# Fitting a nanobody to an acidic helical surface

An acidic protein surface is a demanding partner: its carboxylates are well hydrated, and a binder that covers them must replace that water with salt bridges or hydrogen bonds. The site considered here, on a bacterial Na+/phosphate symporter, is largely helical and mixes such groups with alanine, glycine and leucine, so charge and shape must be matched together. All structures and all gains or losses in binding are computed predictions, with no measurement to confirm them.

Target sequence: MSVLRELKTSLLDWEARVVLESLSREIQRLKDIAENSTDEDEAADAGNDCLEVVGLKERLETEAASVFGDQIKDFSRDEV

Starting nanobody, 117 residues: QVQLQESGGGLVQAGGSLRLSCKASGIILDLYSMTWYRQAPGKERELVALILPSGASFTVDSVKGRFTISRDNVQNTVYLEMNNLKPEDTAVYYCNAKDSETKKRYWGQGTQVTVSS

Modelled complex:
Amino acid sequence: MSVLRELKTSLLDWEARVVLESLSREIQRLKDIAENSTDEDEAADAGNDCLEVVGLKERLETEAASVFGDQIKDFSRDEV
Amino acid sequence: QVQLQESGGGLVQAGGSLRLSCKASGIILDLYSMTWYRQAPGKERELVALILPSGASFTVDSVKGRFTISRDNVQNTVYLEMNNLKPEDTAVYYCNAKDSETKKRYWGQGTQVTVSS
């Protein structure tokens, strides 16, 4: 059975900022691997993971902005 | 069984454009993450762009703004549109599909792109 489980929790403003900043760093790390790794599997897997983490960050930014205001998006915005 | 066939390469002047195609048989592309790689003479093969089943795409910085990856699920084809080509883009371009469950990769035979200065 493939039922997806979800974690529900509450984040304060500063906690959301830490999470968003950490995702931005992970996106950059994965992008660097995708661009620079000579291991074809590693590079492709990193690119794929990078896109998934970008999607996660975008969802969290949208929710965080609805609660704390759009300025939380100014914290870090990465392009892939 | 599974075959990826690249086409659309050729000789083009710097600043020109080409559109590469990767047509698949034996798999349904809309279920796969698809990647374009390139290999220039004397260099290692490098990732250029990839596209998820969702349509989300990634391109490396060296081609960002110039290359666009897309998919046409009706024709079971992935494209790489290449604009403002530079001599450093000269390479054999390969498409690749990865099965996320088996981890097996399928490669095309490659198509040569040559950009003259």
């Amino acid at each position: 059975m493939s039922v997806l489980r979800e974690l529900k929790t509450s984040l304060l403003d500063w906690e959301a900022r830490v999470v968003l900043e950490s995702l931005s760093r992970e996106i950059q790390r994965l992008k660097d691997i995708a661009e620079n790794s000579t291991d074809e599997d590693e590079a492709a897997d990193a690119g794929n993971d990078c896109l998934e983490v970008v999607g996660l960050k975008e969802r969290l930014e949208t929710e965080a902005a609805s609660v704390f205001g759009d300025q939380i998006k100014d914290f870090s915005r990465d392009e892939v | 069984q599974v075959q990826l066939q690249e086409s659309g390469g050729g000789l083009v002047q710097a600043g020109g454009s080409l559109r590469l195609s990767c047509k698949a048989s034996g798999i349904i592309l809309d279920l796969y993450s698809m990647t374009w790689y390139r290999q220039a003479p004397g260099k290692e093969r490098e990732l250029v762009a990839l596209i998820l089943p969702s349509g989300a795409s990634f391109t490396v910085d060296s081609v960002k703004g110039r290359f666009t990856i897309s998919r046409d699920n009706v024709q079971n084809t992935v494209y790489l549109e290449m604009n403002n080509l530079k001599p450093e883009d000269t390479a054999v371009y390969y498409c690749n599909a990865k099965d996320s469950e088996t981890k097996k990769r399928y490669w095309g035979q490659g198509t040569q792109v040559t950009v003259s200065s």

Residues are numbered sequentially along each chain, not by an antibody scheme. Mutations are always in the binder, and each trial is compared with the template, the best design up to that point.

## Trial 1. Positions 56 and 58

Ala56→Asn/Phe58→Arg alters CDR2, where alanine grazes target Leu51 and phenylalanine rests against target Lys31, Ala34, Leu51 and Val80. The modelled interface deteriorates, and the variant cannot be placed reliably. Putting a charge on this largely nonpolar patch may be the cause, though the asparagine could contribute.

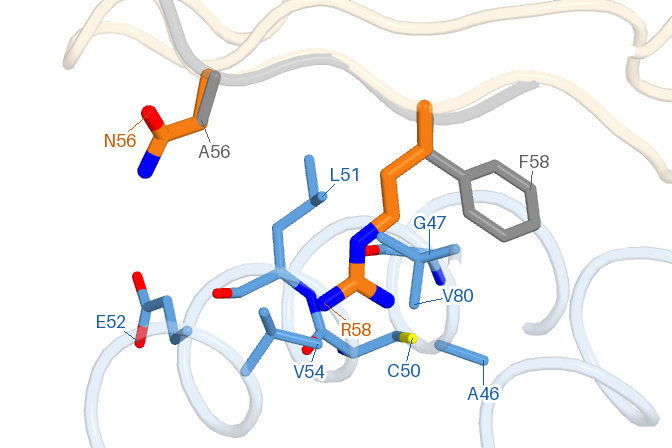
Phe58→Arg and Ala56→Asn laid onto the template's pose near target Cys50, Leu51 and Val80, with old side chains gray, new ones orange and target residues blue. These views use one predicted model apiece and draw its polar contacts as dashes; some don't hold up in repeat predictions, and the text doesn't count them.

## Trial 2. Positions 35 and 105

In Thr35→Val/Arg105→Lys, the CDR1 threonine lightly touches target Ala44, and the CDR3 arginine forms salt bridges with target Asp41 and Asp45. The pair is predicted to strengthen binding and becomes the template. Lys105 keeps only the Asp41 bridge, Val35 remains marginal, and binder Leu50 gains contact with target Asn48. Valine may suit the neighbouring alanine better, but the contacts do not clearly explain the gain.

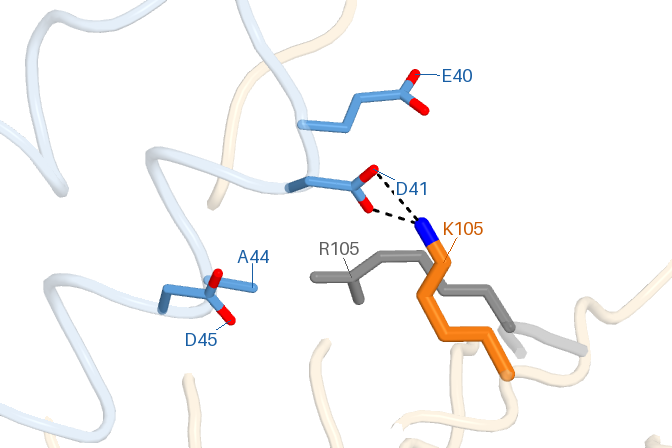
Arg105→Lys beside target Asp41, Ala44 and Asp45.

## Trial 3. Positions 57 and 58

Ser57→Trp/Phe58→Val replaces a serine that skims target Leu51 and Val80, along with the ring covering that patch. A large predicted loss follows, with no dependable binding geometry. Valine may be too short to fill the ring's place, or tryptophan too bulky for the serine's.

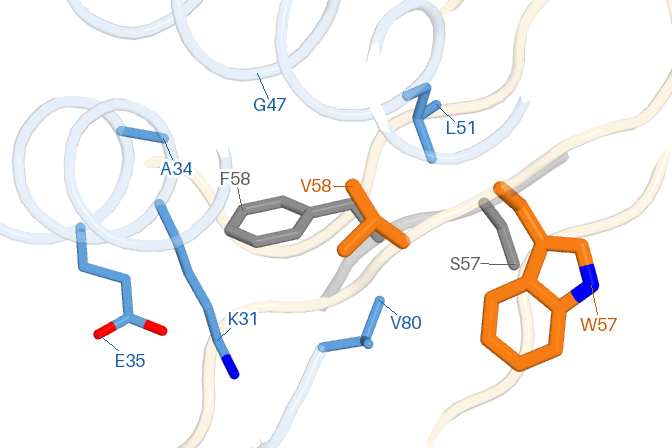
Phe58→Val and Ser57→Trp near target Ala34, Leu51 and Val80.

## Trial 4. Positions 33 and 50

Ser33→Tyr/Leu50→Arg changes a CDR1 hydrogen-bond partner of target Asn48 and a CDR2 leucine lying over target Ala44, Gly47 and Asn48. The modelled interface deteriorates sharply, and the binder's position becomes uncertain. The helix is approached closely here, probably leaving little room for larger side chains.

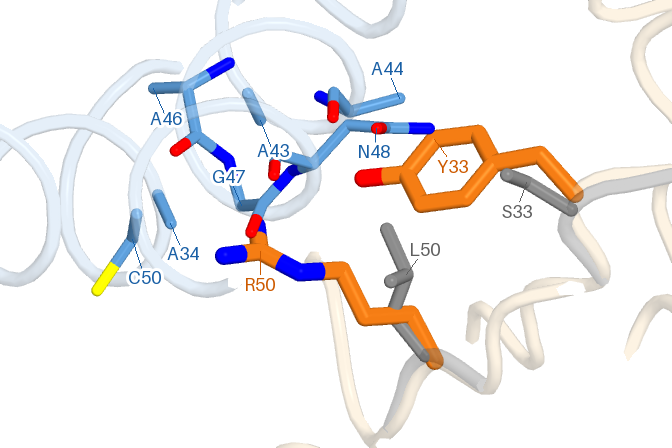
Leu50→Arg and Ser33→Tyr laid onto the template's pose near target Ala44, Gly47 and Asn48.

## Trial 5. Positions 33, 98 and 100

Ser33→Glu/Lys98→Arg/Ser100→Arg involves the serine bonded to target Asn48, a CDR3 lysine paired with target Asp45, and a CDR3 serine without steady contact. The result is a predicted gain, and this variant becomes the template. Glu33 retains the hydrogen bond, Arg98 bridges target Asp41 and Asp45 while lying against Ala44, and Arg100 reaches Asn48, which binder Leu50 releases. The arginines plausibly help on an acidic helix, although neither is tested alone.

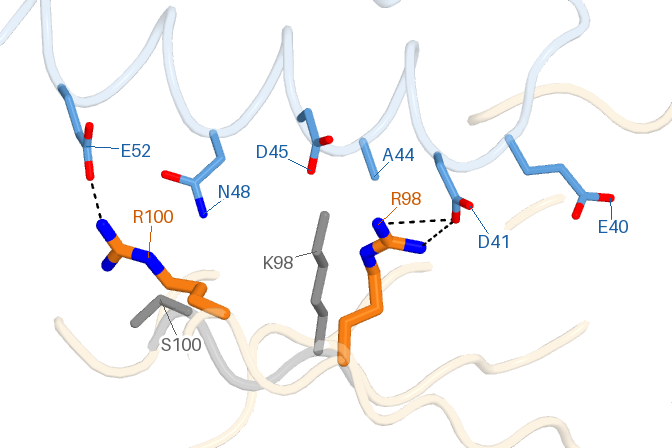
Lys98→Arg and Ser100→Arg facing target Asp41, Asp45 and Asn48.

## Trial 6. Positions 35, 98 and 105

Val35→Phe/Arg98→His/Lys105→Leu exchanges the valine beside target Ala44, the arginine bridging target Asp41 and Asp45, and the lysine paired with Asp41. Binding is predicted to weaken greatly, and no credible complex emerges. Histidine is mostly neutral and leucine uncharged, so lost charge pairing is a likely cause, perhaps compounded by crowding from phenylalanine.

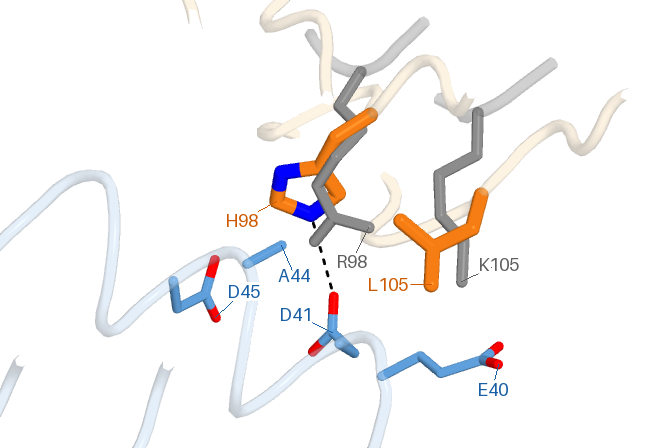
Arg98→His and Lys105→Leu near target Asp41 and Asp45.

## Trial 7. Positions 57, 59 and 100

In Ser57→Gly/Thr59→Ile/Arg100→Gln, the serine and threonine sit at the edge of target Val80, and the arginine leans on target Asn48. Predicted binding is essentially unchanged, so the template stays. Gly57 brushes target Leu51, Ile59 makes no lasting contact, and Gln100 only grazes Asn48. Small shifts elsewhere, including binder Phe58 meeting target Gly47, may offset the looser fit.

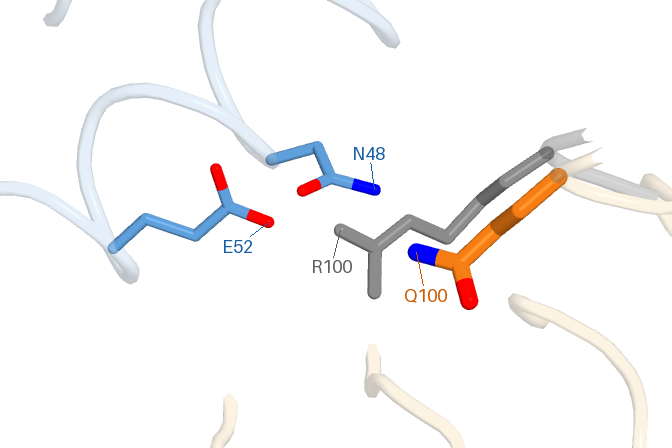
Arg100→Gln near target Asn48 and Glu52.

## Trial 8. Positions 52, 98 and 100

Leu52→Asn/Arg98→His/Arg100→His replaces a CDR2 leucine covering target Asn48 and Leu51, the arginine paired with target Asp41 and Asp45, and the arginine on Asn48. The modelled interface deteriorates. Asn52 and His98 keep only faint contact, and binder Glu33 loses its hydrogen bond. His100 gains one to target Asp45, apparently too little to replace the salt bridges and nonpolar contact.

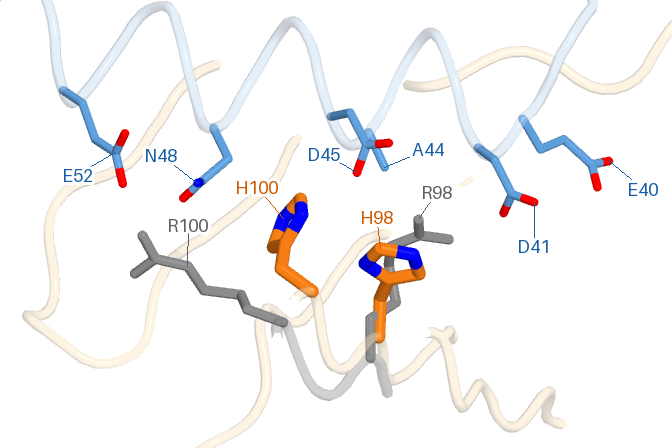
Arg100→His and Arg98→His beside target Asp41, Asp45 and Asn48.

## Trial 9. Positions 56, 58 and 100

Ala56→Gly/Phe58→Leu/Arg100→Lys alters the alanine near target Leu51, the ring now on target Ala34, Cys50, Leu51 and Val80, and the arginine on Asn48. The prediction shows neither gain nor loss, and the template is kept. Leu58 holds that patch except for Ala34, while Lys100 hydrogen-bonds to target Asn48 and pairs with Asp49. Leucine seems a workable substitute for the ring, though the new salt bridge could mask a cost.

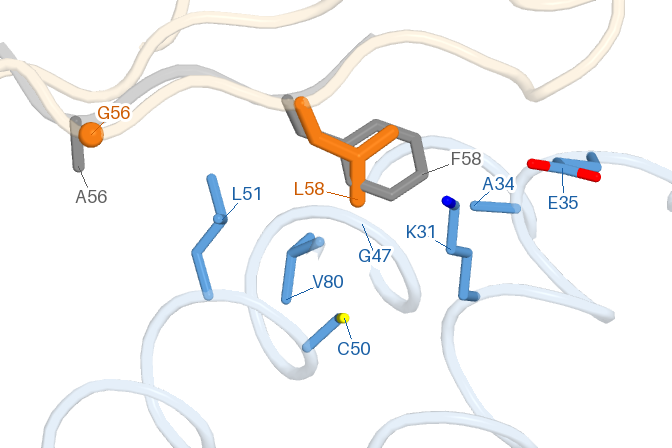
Phe58→Leu and Ala56→Gly near target Ala34, Cys50, Leu51 and Val80.

## Trial 10. Positions 33, 52 and 98

Glu33→Asp/Leu52→Glu/Arg98→Glu changes two residues touching target Asn48 and the arginine bridging target Asp41 and Asp45. The predicted loss is large, leaving the binder without a settled orientation. Repulsion is the natural inference, since added carboxylates face an acidic helix.

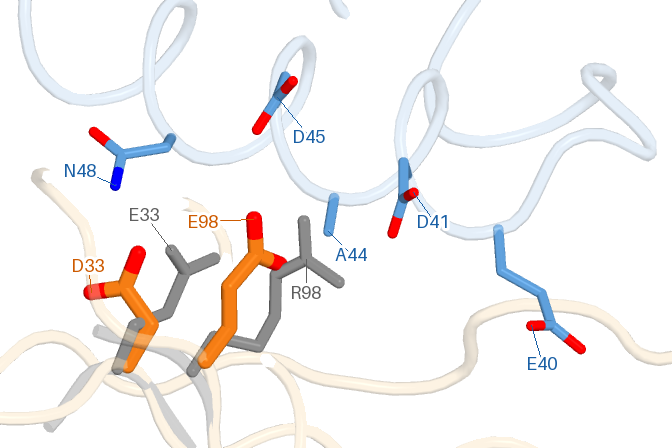
Arg98→Glu and Glu33→Asp laid onto the template's pose near target Asp41, Asp45 and Asn48.

## Trial 11. Positions 50, 52 and 58

Leu50→Glu/Leu52→Phe/Phe58→Leu reworks the CDR2 residues lying on target Gly47, on Asn48 and Leu51, and on the patch around Cys50. The modelled interface deteriorates severely. The binder adopts a different pose, in which none of these positions holds steady contact. Because Leu58 is tolerated in trial 9, suspicion falls on the charge at 50 or the ring at 52.

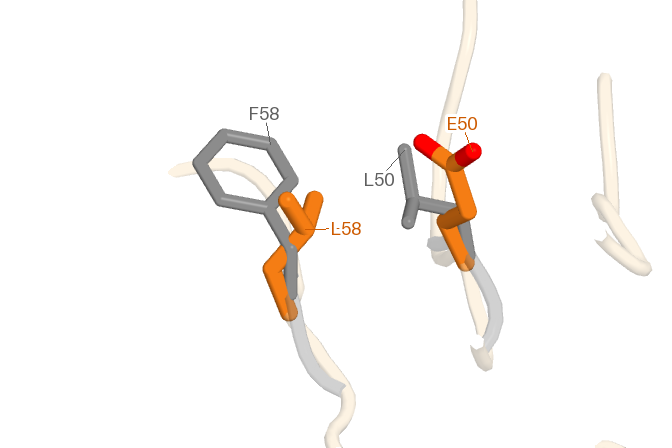
Phe58→Leu and Leu50→Glu, with the old binder laid onto the new pose and no target residue close enough to draw.

## Trial 12. Positions 35, 56 and 100

Val35→Tyr/Ala56→Val/Arg100→His replaces residues lightly touching target Ala44 and Leu51, together with the arginine on target Asn48. Predicted binding falls steeply, and no trustworthy arrangement is found. As in trial 6, an aromatic ring at 35 may not fit, although both variants also give up positive charge.

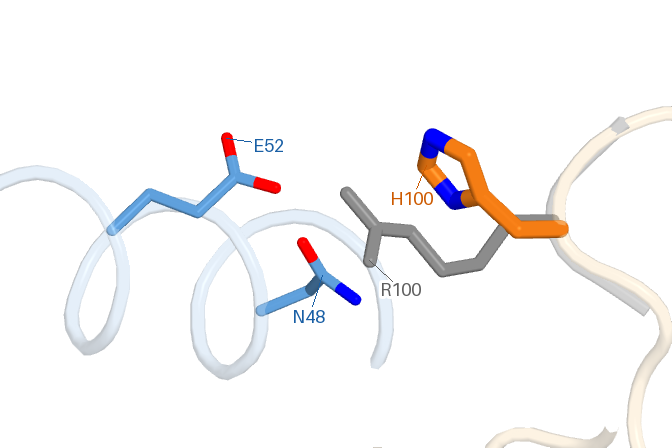
Arg100→His near target Asn48 and Glu52.

## Trial 13. Positions 56, 58 and 105

Ala56→Tyr/Phe58→Ser/Lys105→His changes both residues around target Leu51 and the lysine paired with target Asp41. This brings a large predicted loss and an ill-defined complex. Serine probably leaves the nonpolar patch uncovered while histidine weakens charge pairing, but the effects cannot be separated.

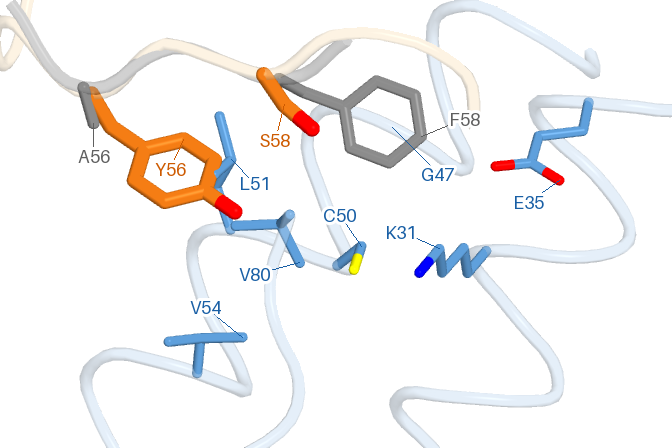
Phe58→Ser and Ala56→Tyr laid onto the template's pose near target Cys50, Leu51 and Val80.

## Trial 14. Positions 52, 57 and 100

In Leu52→Phe/Ser57→Asp/Arg100→Gln, the leucine covers target Asn48 and Leu51, the serine skims Leu51 and Val80, and the arginine touches Asn48. The set is predicted to weaken binding substantially, with no reliable placement. Gln100 is tolerated in trial 7, which points toward the phenylalanine or the added negative charge.

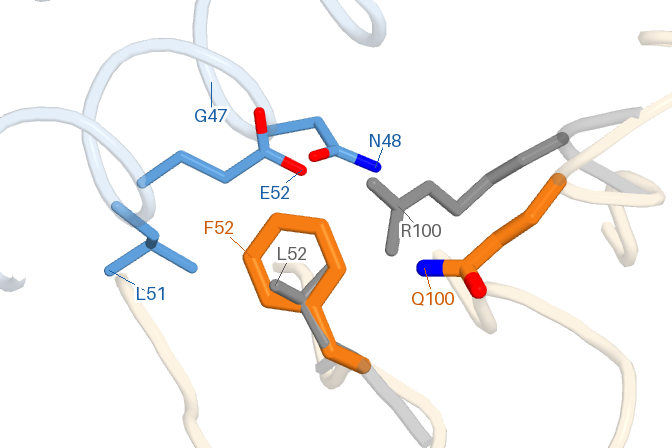
Leu52→Phe and Arg100→Gln laid onto the template's pose near target Asn48, Leu51 and Glu52.

## Trial 15. Positions 50 and 58

Leu50→Tyr/Phe58→Ile swaps the leucine over target Gly47 and the ring on target Ala34, Cys50, Leu51 and Val80. The modelled interface deteriorates markedly, and its geometry is left in doubt. Both new residues can make nonpolar contacts, so shape may matter: tyrosine could crowd the helix, and isoleucine branches close to the backbone.

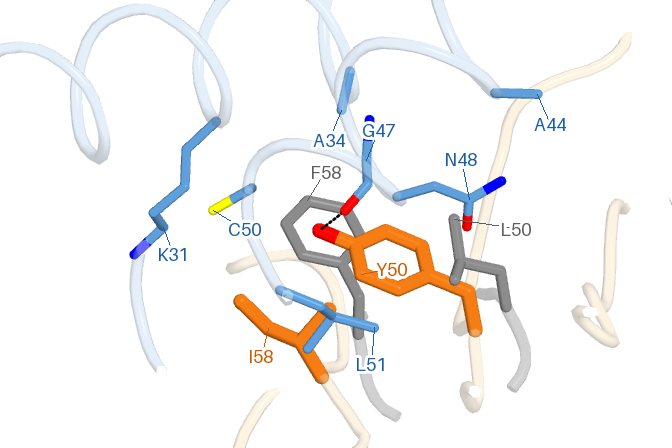
Phe58→Ile and Leu50→Tyr near target Gly47, Cys50 and Leu51.

## Trial 16. Positions 33, 52 and 57

Glu33→Ser/Leu52→His/Ser57→Thr alters the glutamate bonded to target Asn48, the leucine on Asn48 and Leu51, and the serine near Leu51 and Val80. The modelled interface improves, making this the template. Ser33 keeps the hydrogen bond, His52 lies against target Asn48 and hydrogen-bonds to Glu52, and Thr57 grazes Leu51. Binder Leu50, Ala56 and Phe58 also gain contacts. Histidine may combine the reach asparagine lacks with a donor phenylalanine lacks, though removing the charge at 33 could also help.

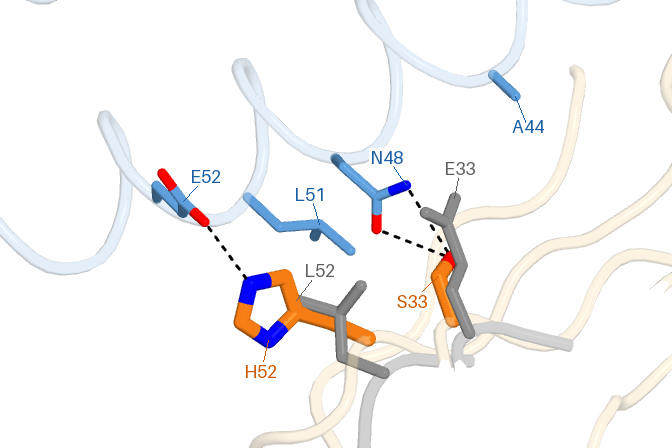
Leu52→His and Glu33→Ser beside target Asn48, Leu51 and Glu52.

## Trial 17. Positions 31, 54 and 104

Leu31→Ala/Ser54→Thr/Lys104→Glu changes one residue in each CDR, none in steady contact with the target. Predicted binding stays level, and the template stands. The new side chains also remain clear of the target, which probably explains why even a charge reversal is tolerated.

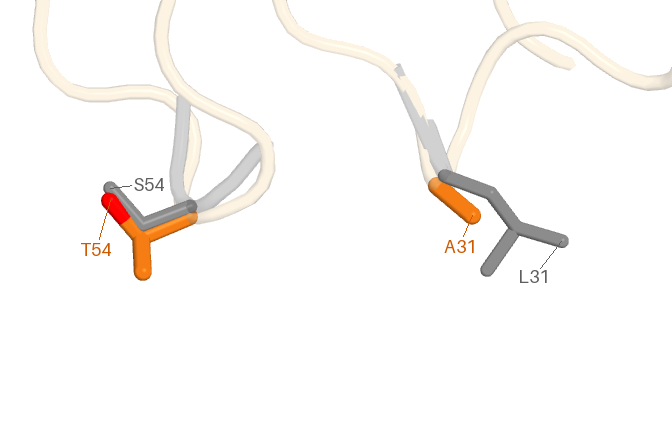
Leu31→Ala and Ser54→Thr, with no target residue close enough to draw.

## Trial 18. Positions 33, 53 and 56

Ser33→Thr/Pro53→Trp/Ala56→Val enlarges the serine bonded to target Asn48, a CDR2 proline grazing Asn48, and the alanine on target Leu51. A predicted loss results. Thr33 and Val56 preserve their contacts, Trp53 settles on target Asn48 and Glu52, and binder Arg98 gains a bridge to Asp45. However, binder His52 and Arg100 no longer rest on Asn48, and Phe58 leaves target Glu35, suggesting that the added bulk displaces useful neighbours.

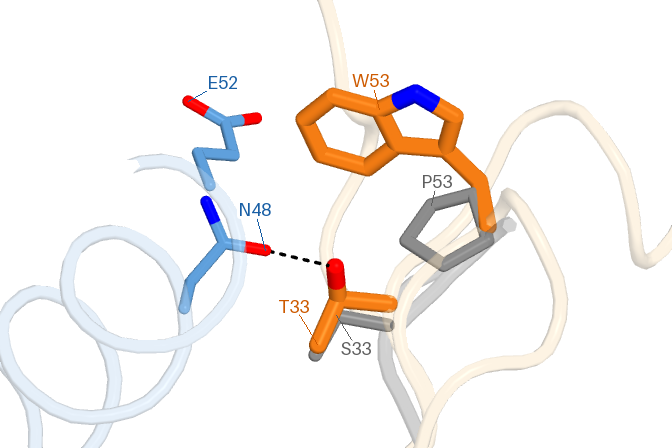
Ser33→Thr and Pro53→Trp near target Asn48 and Glu52.

## The final design and the target's preferences

The best design is that of trial 16, which carries Thr35→Val/Leu52→His/Ser57→Thr/Lys98→Arg/Ser100→Arg/Arg105→Lys. Its interface is modelled with confidence, and it is predicted to bind far better than the start.

Final sequence: QVQLQESGGGLVQAGGSLRLSCKASGIILDLYSMVWYRQAPGKERELVALIHPSGATFTVDSVKGRFTISRDNVQNTVYLEMNNLKPEDTAVYYCNARDRETKKKYWGQGTQVTVSS

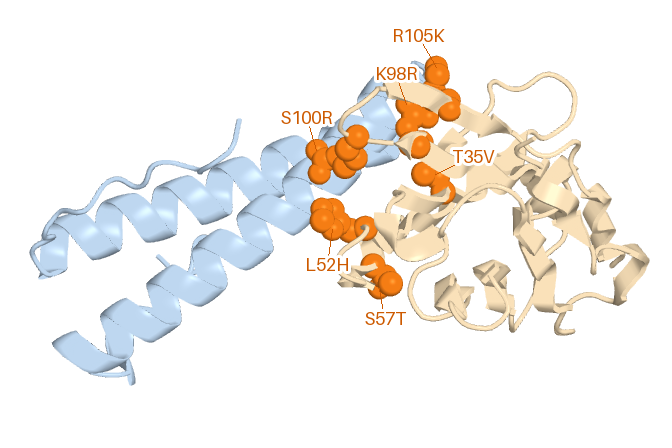
The whole final complex, with the target pale blue, the binder pale orange and side chains that differ from the start as orange spheres.

The predictions favor long, positive side chains in CDR3, with Arg98 and Lys105 pairing with target Asp41. Arg100 reaches target Asp49 and Glu52 in the final model, although that position also accepts lysine or glutamine. They favor a nonpolar CDR2 core, with Leu50 over target Ala44 and Gly47 and phenylalanine, or possibly leucine, at 58 against target Cys50 and Leu51. Beside it, binder Ser33 and His52 supply hydrogen bonds to target Asn48 and Glu52, while positions 35, 56 and 57 stay small.

The framework contributes too, though it is never varied: binder Tyr37, Arg45 and Trp107 surround target Glu40, Leu47 covers target Ala43 and Ala44, and Asp61 pairs with target Lys31.

Since mutations come in groups, each warning is an inference. The predictions disfavor large aromatic rings at 33, 35, 50, 53, 56 and 57, phenylalanine at 52, charge at 50, and short, polar or β-branched residues at 58. They also disfavor adding carboxylates at 52 or 57, and giving up the positive charge at 98 or 105.